The target is the cell division protein DamX from Pseudomonas fluorescens: MTVAKAAGGSWYAGQPTGNYVVQILGTSSESAAQNFVKEQGGEYRYFKKVLNGKPLYVITYGNFANRDAAVSAIKALPAKVQAGKPWPRTVASVQQELATTR

The starting binder is a nanobody, numbered sequentially here and not by an antibody scheme: QVQLVESGGGLVQAGGSLRLSCAASGRTLSNYAVGWFRQAPGKEREFVAAIIWDSDYEYYADSVKGRFTISRDNAKNTVYLQMNSLKPEDTAVYYCAAVELSLFRGGRPEYFDYWGQGTQVTVSS

A model of the two together, with the target as the first chain:
Amino acid sequence: MTVAKAAGGSWYAGQPTGNYVVQILGTSSESAAQNFVKEQGGEYRYFKKVLNGKPLYVITYGNFANRDAAVSAIKALPAKVQAGKPWPRTVASVQQELATTR
Amino acid sequence: QVQLVESGGGLVQAGGSLRLSCAASGRTLSNYAVGWFRQAPGKEREFVAAIIWDSDYEYYADSVKGRFTISRDNAKNTVYLQMNSLKPEDTAVYYCAAVELSLFRGGRPEYFDYWGQGTQVTVSS
Repeated sequence: MTVAKAAGGSWYAGQPTGNYVVQILGTSSESAAQNFVKEQGGEYRYFKKVLNGKPLYVITYGNFANRDAAVSAIKALPAKVQAGKPWPRTVASVQQELATTR
Repeated sequence: QVQLVESGGGLVQAGGSLRLSCAASGRTLSNYAVGWFRQAPGKEREFVAAIIWDSDYEYYADSVKGRFTISRDNAKNTVYLQMNSLKPEDTAVYYCAAVELSLFRGGRPEYFDYWGQGTQVTVSS
């Protein structure tokens, strides 16, 4: 199973709700999100949400047992990625966005 | 859709403190990143601090770290900027700005969609 086919909510739904992911960026272009995930590899994923009636694709990094682990991972990201000011969020918060439409 | 109103600016002596408030109406800020920017005469608008409301994660410009603290009050739908150890260099119009949290990309003014009118802070030497 390729990561591109699993894009969207299924991976996030299977993870512990108290875990953390790092939010990397949101984009209106699904192809940009797919290219980013393909180029960066392994721990990057994205999901689709609707914001003001339009699709938005949100890229996340990793799957961490607690907030401190997610914050430490941010510091280890490449400088180009850190420039976008990634931030930690719970898996539960992603699941809530996937369950609701704005 | 979101209206932002800053308050708390004024004249203060160097070494003093001020607390700025940014009250939001129209929508709750719970789905937003909220930031403070400032603009001195003849200079570009520069980032000061931001908070990701939902995760309570904070960012600061290097020039204000250790002196300024951003915080939020959910009940009042308000963001604060506590400014301590003020310097004449902090003199500027301070602006509150907001962007939906999934669109937050950092502290550049062009990344923020909603802006307040600004409040003047003047620090005398």

The site has two main parts. The nanobody's CDR2 loop lies against target K85, P86, W87 and P88, while CDR3 shares that patch and reaches over to the target's strand residues Q23, G26, K49, L51 and L56. Each trial alters the best design so far, called the template, and is compared with it. All structures and outcomes here are computed predictions, untested by experiment.

## Trial 1: N31D

What does N31D do to binding? Essentially nothing, by prediction. N31 in CDR1 only grazes target R102, and aspartate finds no lasting contact despite its complementary charge. The template keeps N31.

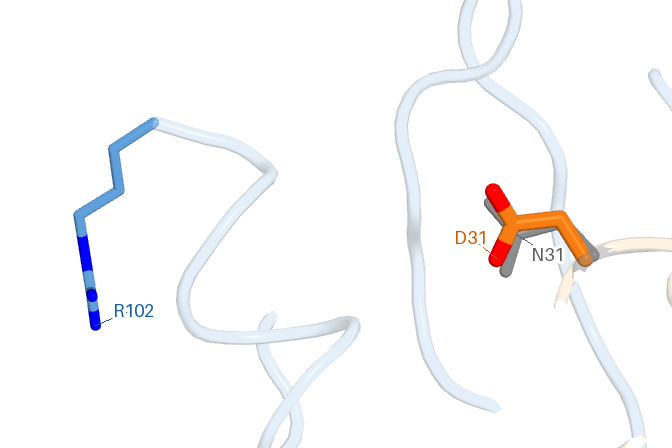
N31D beside target R102, with the old side chain in gray, the new one in orange and the target in blue. These views use one predicted model apiece and draw its polar contacts as dashes; the text goes by what most predictions agree on, which may be fewer bonds.

## Trial 2: E100F

Does E100F impair binding? Yes, predicted binding is severely impaired. E100 in CDR3 forms a salt bridge with target K49 and rests against L51, though it also sits near the like-charged E97. With phenylalanine, the binder cannot be placed reliably. The lost charge or the bulky ring could be responsible, and E100 stays.

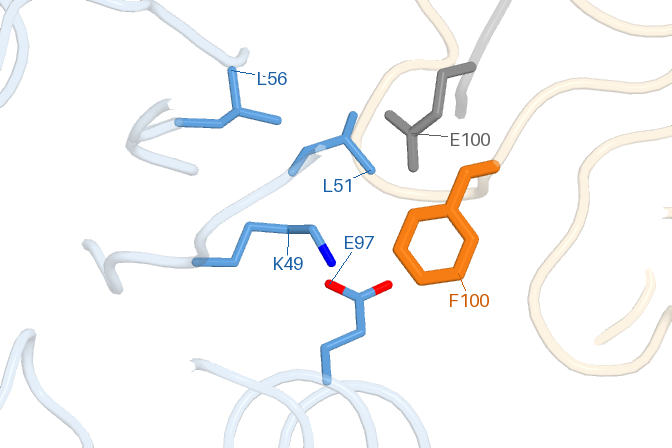
E100F with target K49, L51, L56 and E97.

## Trial 3: D54R

What is D54R likely to do to binding? Likely diminish it. D54 in CDR2 just reaches target S93, whereas arginine lies against S93 and hydrogen bonds to Q96. These added contacts do not explain the setback, and the substitution is dropped.

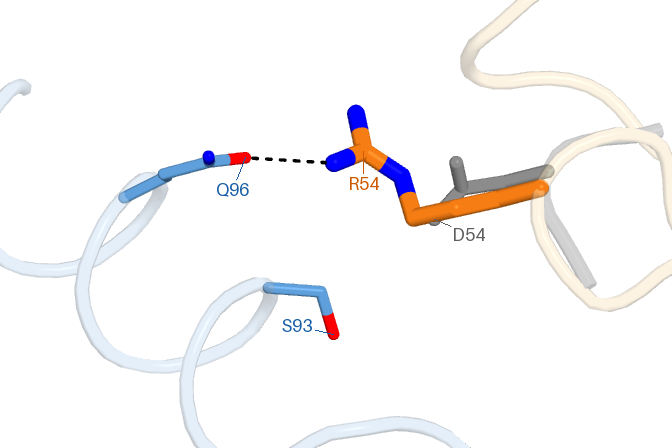
D54R with target S93 and Q96.

## Trial 4: S55W/S102W

Which direction does binding move with S55W/S102W? Sharply downward, in the prediction. S55 in CDR2 touches target W87 and has a backbone hydrogen bond with R67, while S102 in CDR3 hydrogen bonds to target G26 and K49. The variant has no dependable bound arrangement and is discarded. Crowding is plausible, but neither tryptophan can be blamed individually.

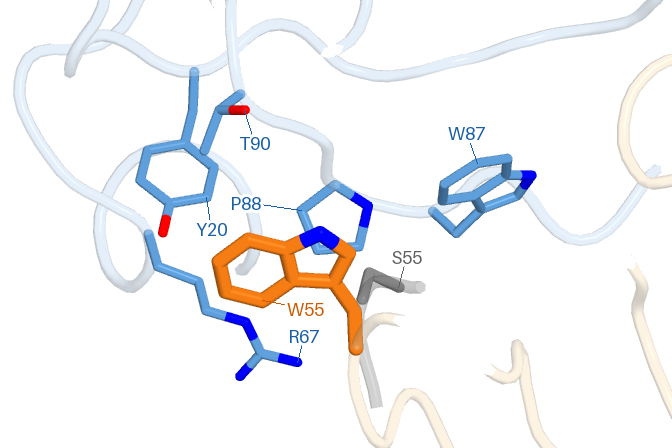
S55W, with the variant laid onto the earlier design's pose, near target R67, W87 and P88.

## Trial 5: D54Q

What does D54Q do to binding? It is predicted to improve it. Where aspartate only brushes target S93, glutamine hydrogen bonds to it and leans on W87. Since arginine also removes the negative charge yet fares worse, the benefit probably comes from a neutral amide of suitable reach. D54Q joins the template.

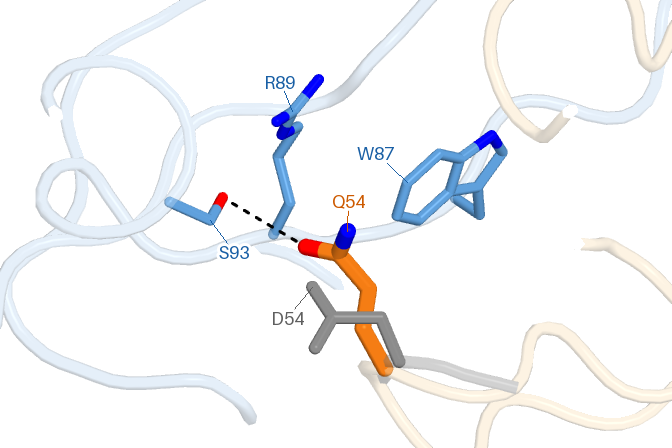
D54Q with target W87, R89 and S93.

## Trial 6: E100G/G106S

Does E100G/G106S impair binding? Yes, the computed loss is large. In the template's CDR3, E100 engages target K49 and L51, and G106 skims target G84 and K85. The variant cannot be positioned with confidence. Losing the glutamate is a natural suspect after E100F, but G106S may contribute. Neither is kept.

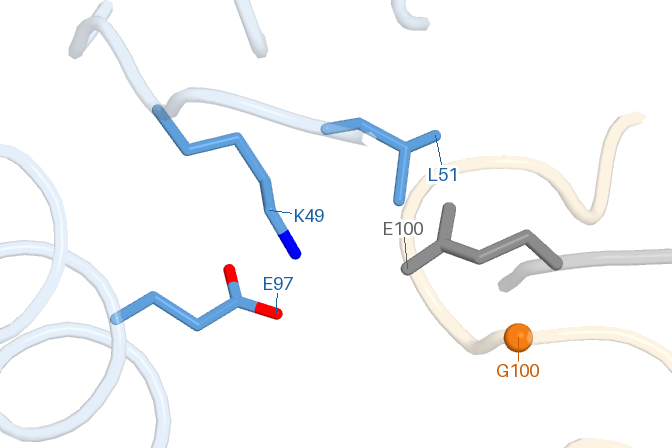
E100G with target K49, L51 and E97.

## Trial 7: G107L

What is G107L likely to do to binding? Likely nothing. G107 in CDR3 has no stable target contact. Leucine reaches target K85, and binder F104 gains contact with target W87. Binder E100 also escapes the nearby charge of target E97, but binder S102 loses its backbone hydrogen bond with target G26. Gains and losses may cancel, and the template is unchanged.

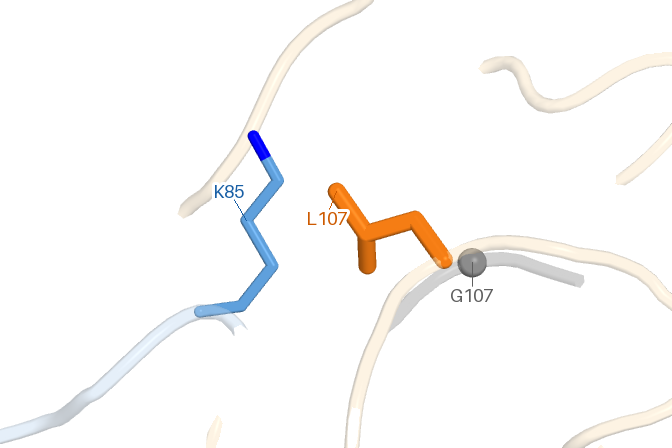
G107L with target K85.

## Trial 8: L103W

Which way does binding move with L103W? Steeply downward, as modelled. L103 in CDR3 nestles against target L51 and L56. Tryptophan keeps L56 but trades L51 for T27. Binder S102 stops packing against target K49, although binder R105 gains a hydrogen bond to the target's G26 backbone. The large ring seems to fit this leucine patch poorly, so L103 stays.

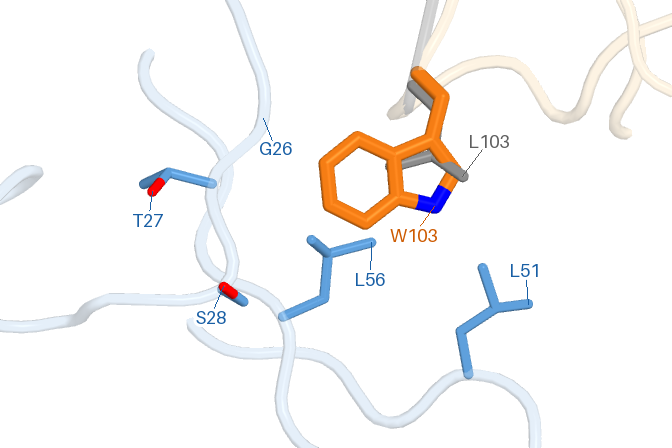
L103W with target G26, T27, L51 and L56.

## Trial 9: Y57F/L101A

How does Y57F/L101A affect binding? It improves predicted binding. In CDR2, F57 covers target V71, W87 and P88 just as tyrosine does, suggesting that this nonpolar patch has no need of the hydroxyl. In CDR3, the smaller A101 still touches target W87. The backbone hydrogen bond to target Q23 passes from binder position 101 to S102, which loses its packing against target K49. Both substitutions enter the template, and their contributions cannot be separated.

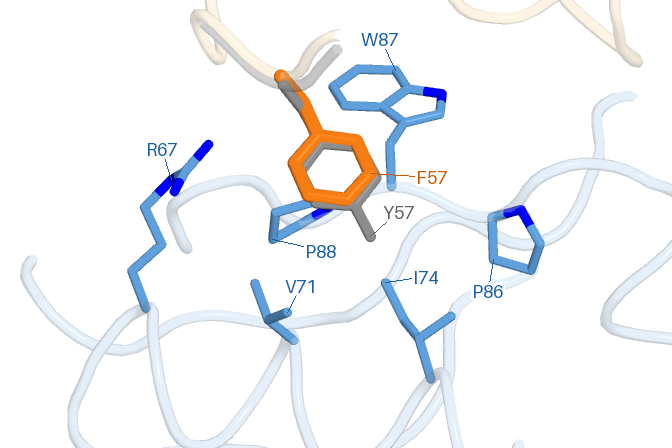
Y57F with target residues including V71, W87 and P88.

## Trial 10: E100D

Does E100D impair binding? No, binding is expected to stay intact. Aspartate retains the salt bridge with target K49 and the contact with L51, and is no longer close to E97. Binder A101 gains a backbone hydrogen bond to target Q23. Either acid appears to suit this spot, and the template keeps E100.

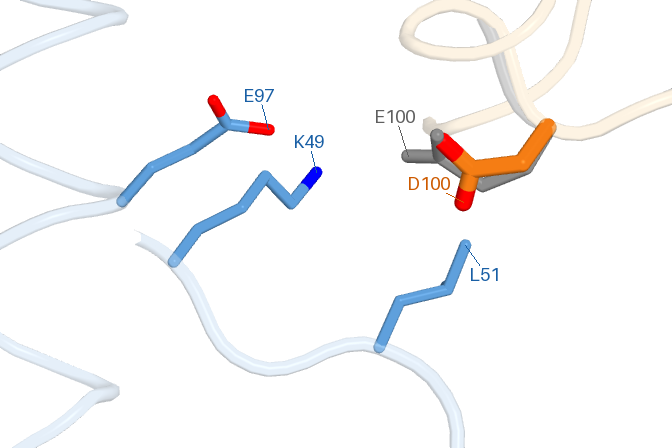
E100D with target K49, L51 and E97.

## Trial 11: G107L

What is G107L likely to do to binding now that the template carries Y57F/L101A? Likely enhance it. Leucine again meets target K85, whose long hydrocarbon stem offers a surface that glycine leaves unused. Binder F104 gains packing against target W87, and binder S102 against target K49. Binder Q54 loses its hydrogen bond to target S93, and binder E100 loses both its salt bridge with target K49 and its unfavorable proximity to E97.

The added packing may outweigh the lost polar bonds. G107L joins the template, and the contrast with trial 7 suggests that its value depends on the surrounding residues.

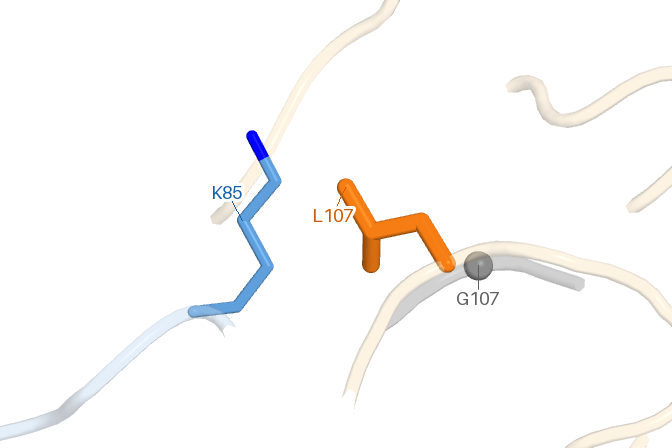
G107L with target K85.

## Trial 12: L107W

Which direction does binding move with L107W? Far downward, by prediction. Like leucine, tryptophan lies against target K85, but binder F104 loses contact with target W87. The ring may disturb the loop's packing, though that loss hardly explains so large a drop. L107 stays.

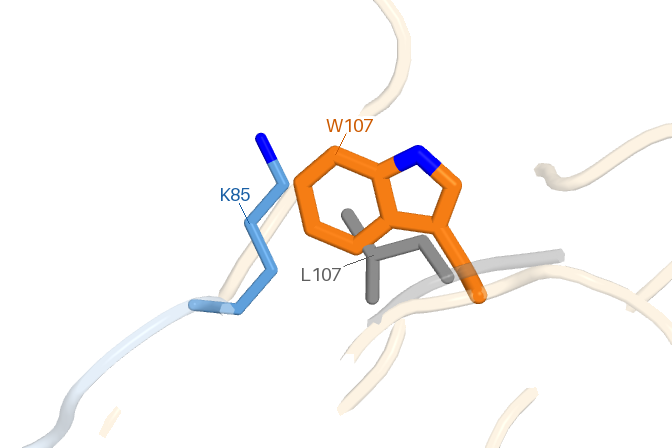
L107W with target K85.

## Trial 13: S102G/L107T

What does S102G/L107T do to binding? It has no clear predicted effect. Glycine gives up the hydrogen bond and packing of S102 with target K49 and only skims Q23, G26 and L56. Threonine preserves leucine's contact with target K85. Both look tolerable, although one could be offsetting the other. Neither is carried forward.

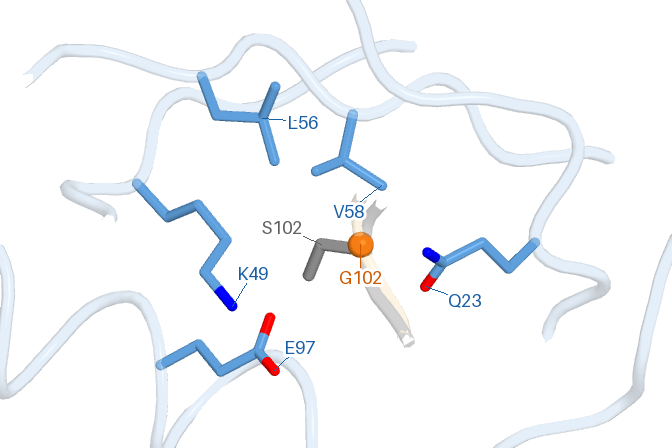
S102G with target residues including Q23, K49 and L56.

## Trial 14: F57M

Does F57M impair binding? Yes, modelled binding weakens. Methionine holds on to target W87 and P88 but loses V71. Binder S55 also exchanges its hydrogen bond to the target's P88 backbone for simple packing. A flexible chain apparently spans this patch less well than a flat ring, so F57 remains.

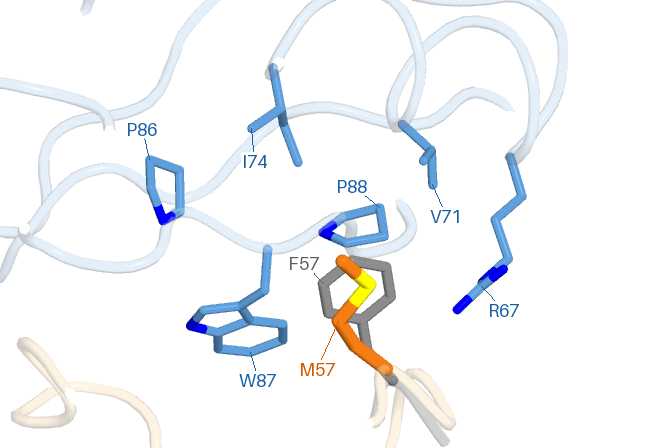
F57M with target residues including V71, W87 and P88.

## Trial 15: F57S

What is F57S likely to do to binding? Likely weaken it. Serine hydrogen bonds to target R67 but abandons the ring's contacts with V71, W87 and P88. Binder S55 and Y59 also lose hydrogen bonds to the target backbone at P88 and P86, respectively. The ring may help seat its neighbors, and the template retains it.

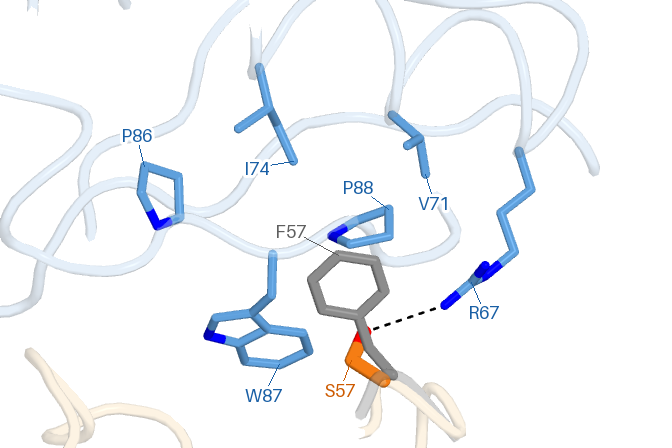
F57S with target residues including R67, V71, W87 and P88.

## Trial 16: R105L

Which way does binding move with R105L? Downward, as computed. R105 in CDR3 only brushes target A83 and G84. Leucine does the same and adds a glancing contact with target L25. Such faint contacts leave the decline unexplained, and R105 stays.

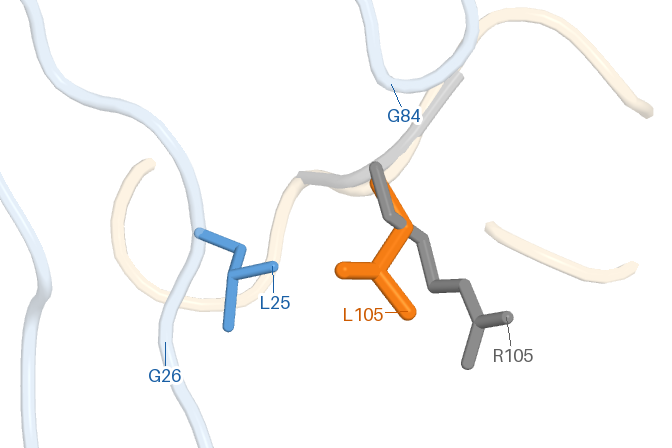
R105L with target L25, G26 and G84.

## Trial 17: S102Y

How does S102Y affect binding? It is predicted to impair it. Tyrosine loses serine's hydrogen bond to target K49, yet presses against K49, L56 and E97 and hydrogen bonds to E97 and the G26 backbone. The richer contacts do not account for the result, though fitting a large ring here may strain the loop. S102 stays.

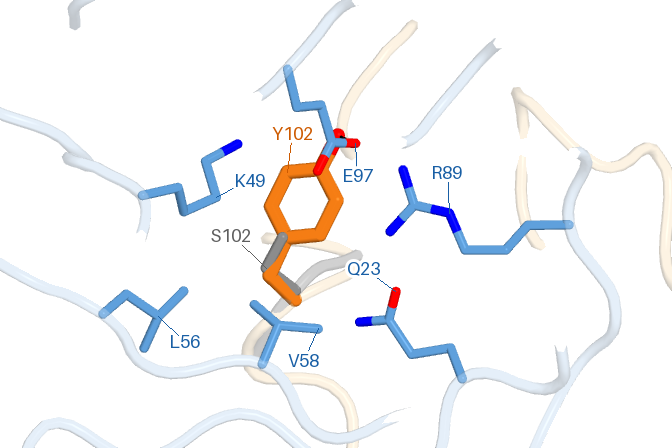
S102Y with target residues including K49, L56 and E97.

## The resulting design

The best design comes from trial 11 and carries D54Q/Y57F/L101A/G107L: QVQLVESGGGLVQAGGSLRLSCAASGRTLSNYAVGWFRQAPGKEREFVAAIIWQSDFEYYADSVKGRFTISRDNAKNTVYLQMNSLKPEDTAVYYCAAVEASLFRGLRPEYFDYWGQGTQVTVSS

It is predicted to bind far better than the starting nanobody, and its interface is modelled with confidence.

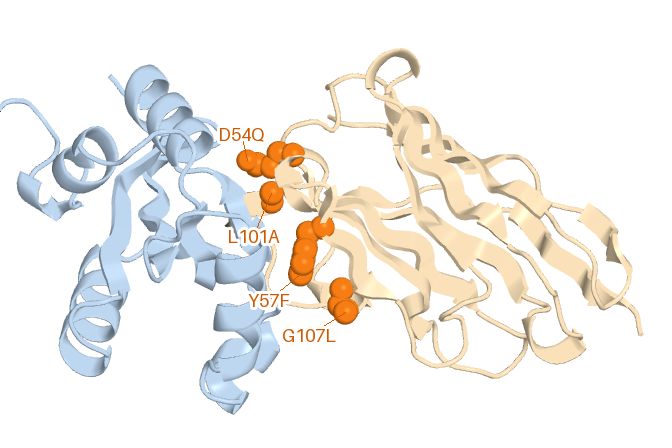
The whole final complex, with the target in pale blue, the binder in pale orange and the side chains that differ from the start as orange spheres.

## What DamX wants from a binder

The predictions favor a binder that surrounds target W87, here with I52, Q54, S55, F57, A101 and F104. In CDR2, they prefer neutral glutamine at 54 to aspartate or arginine, and a phenyl ring at 57 to methionine or serine. Target K85 offers another packing surface, covered by binder Y59, F104 and L107. A medium-sized side chain suits 107, although leucine helps only once Y57F/L101A is present.

Against target K49, L51 and L56, the predictions favor an acid at binder position 100, a small residue at 102 and leucine at 103. The acid's role may go beyond its salt bridge, which the final design lacks.

The main thing to avoid is extra aromatic bulk at binder positions 100, 102, 103 and 107, and R105 is better kept than changed to leucine. Added contacts alone are an unreliable guide, since D54R and S102Y both gain them while predicted binding falls.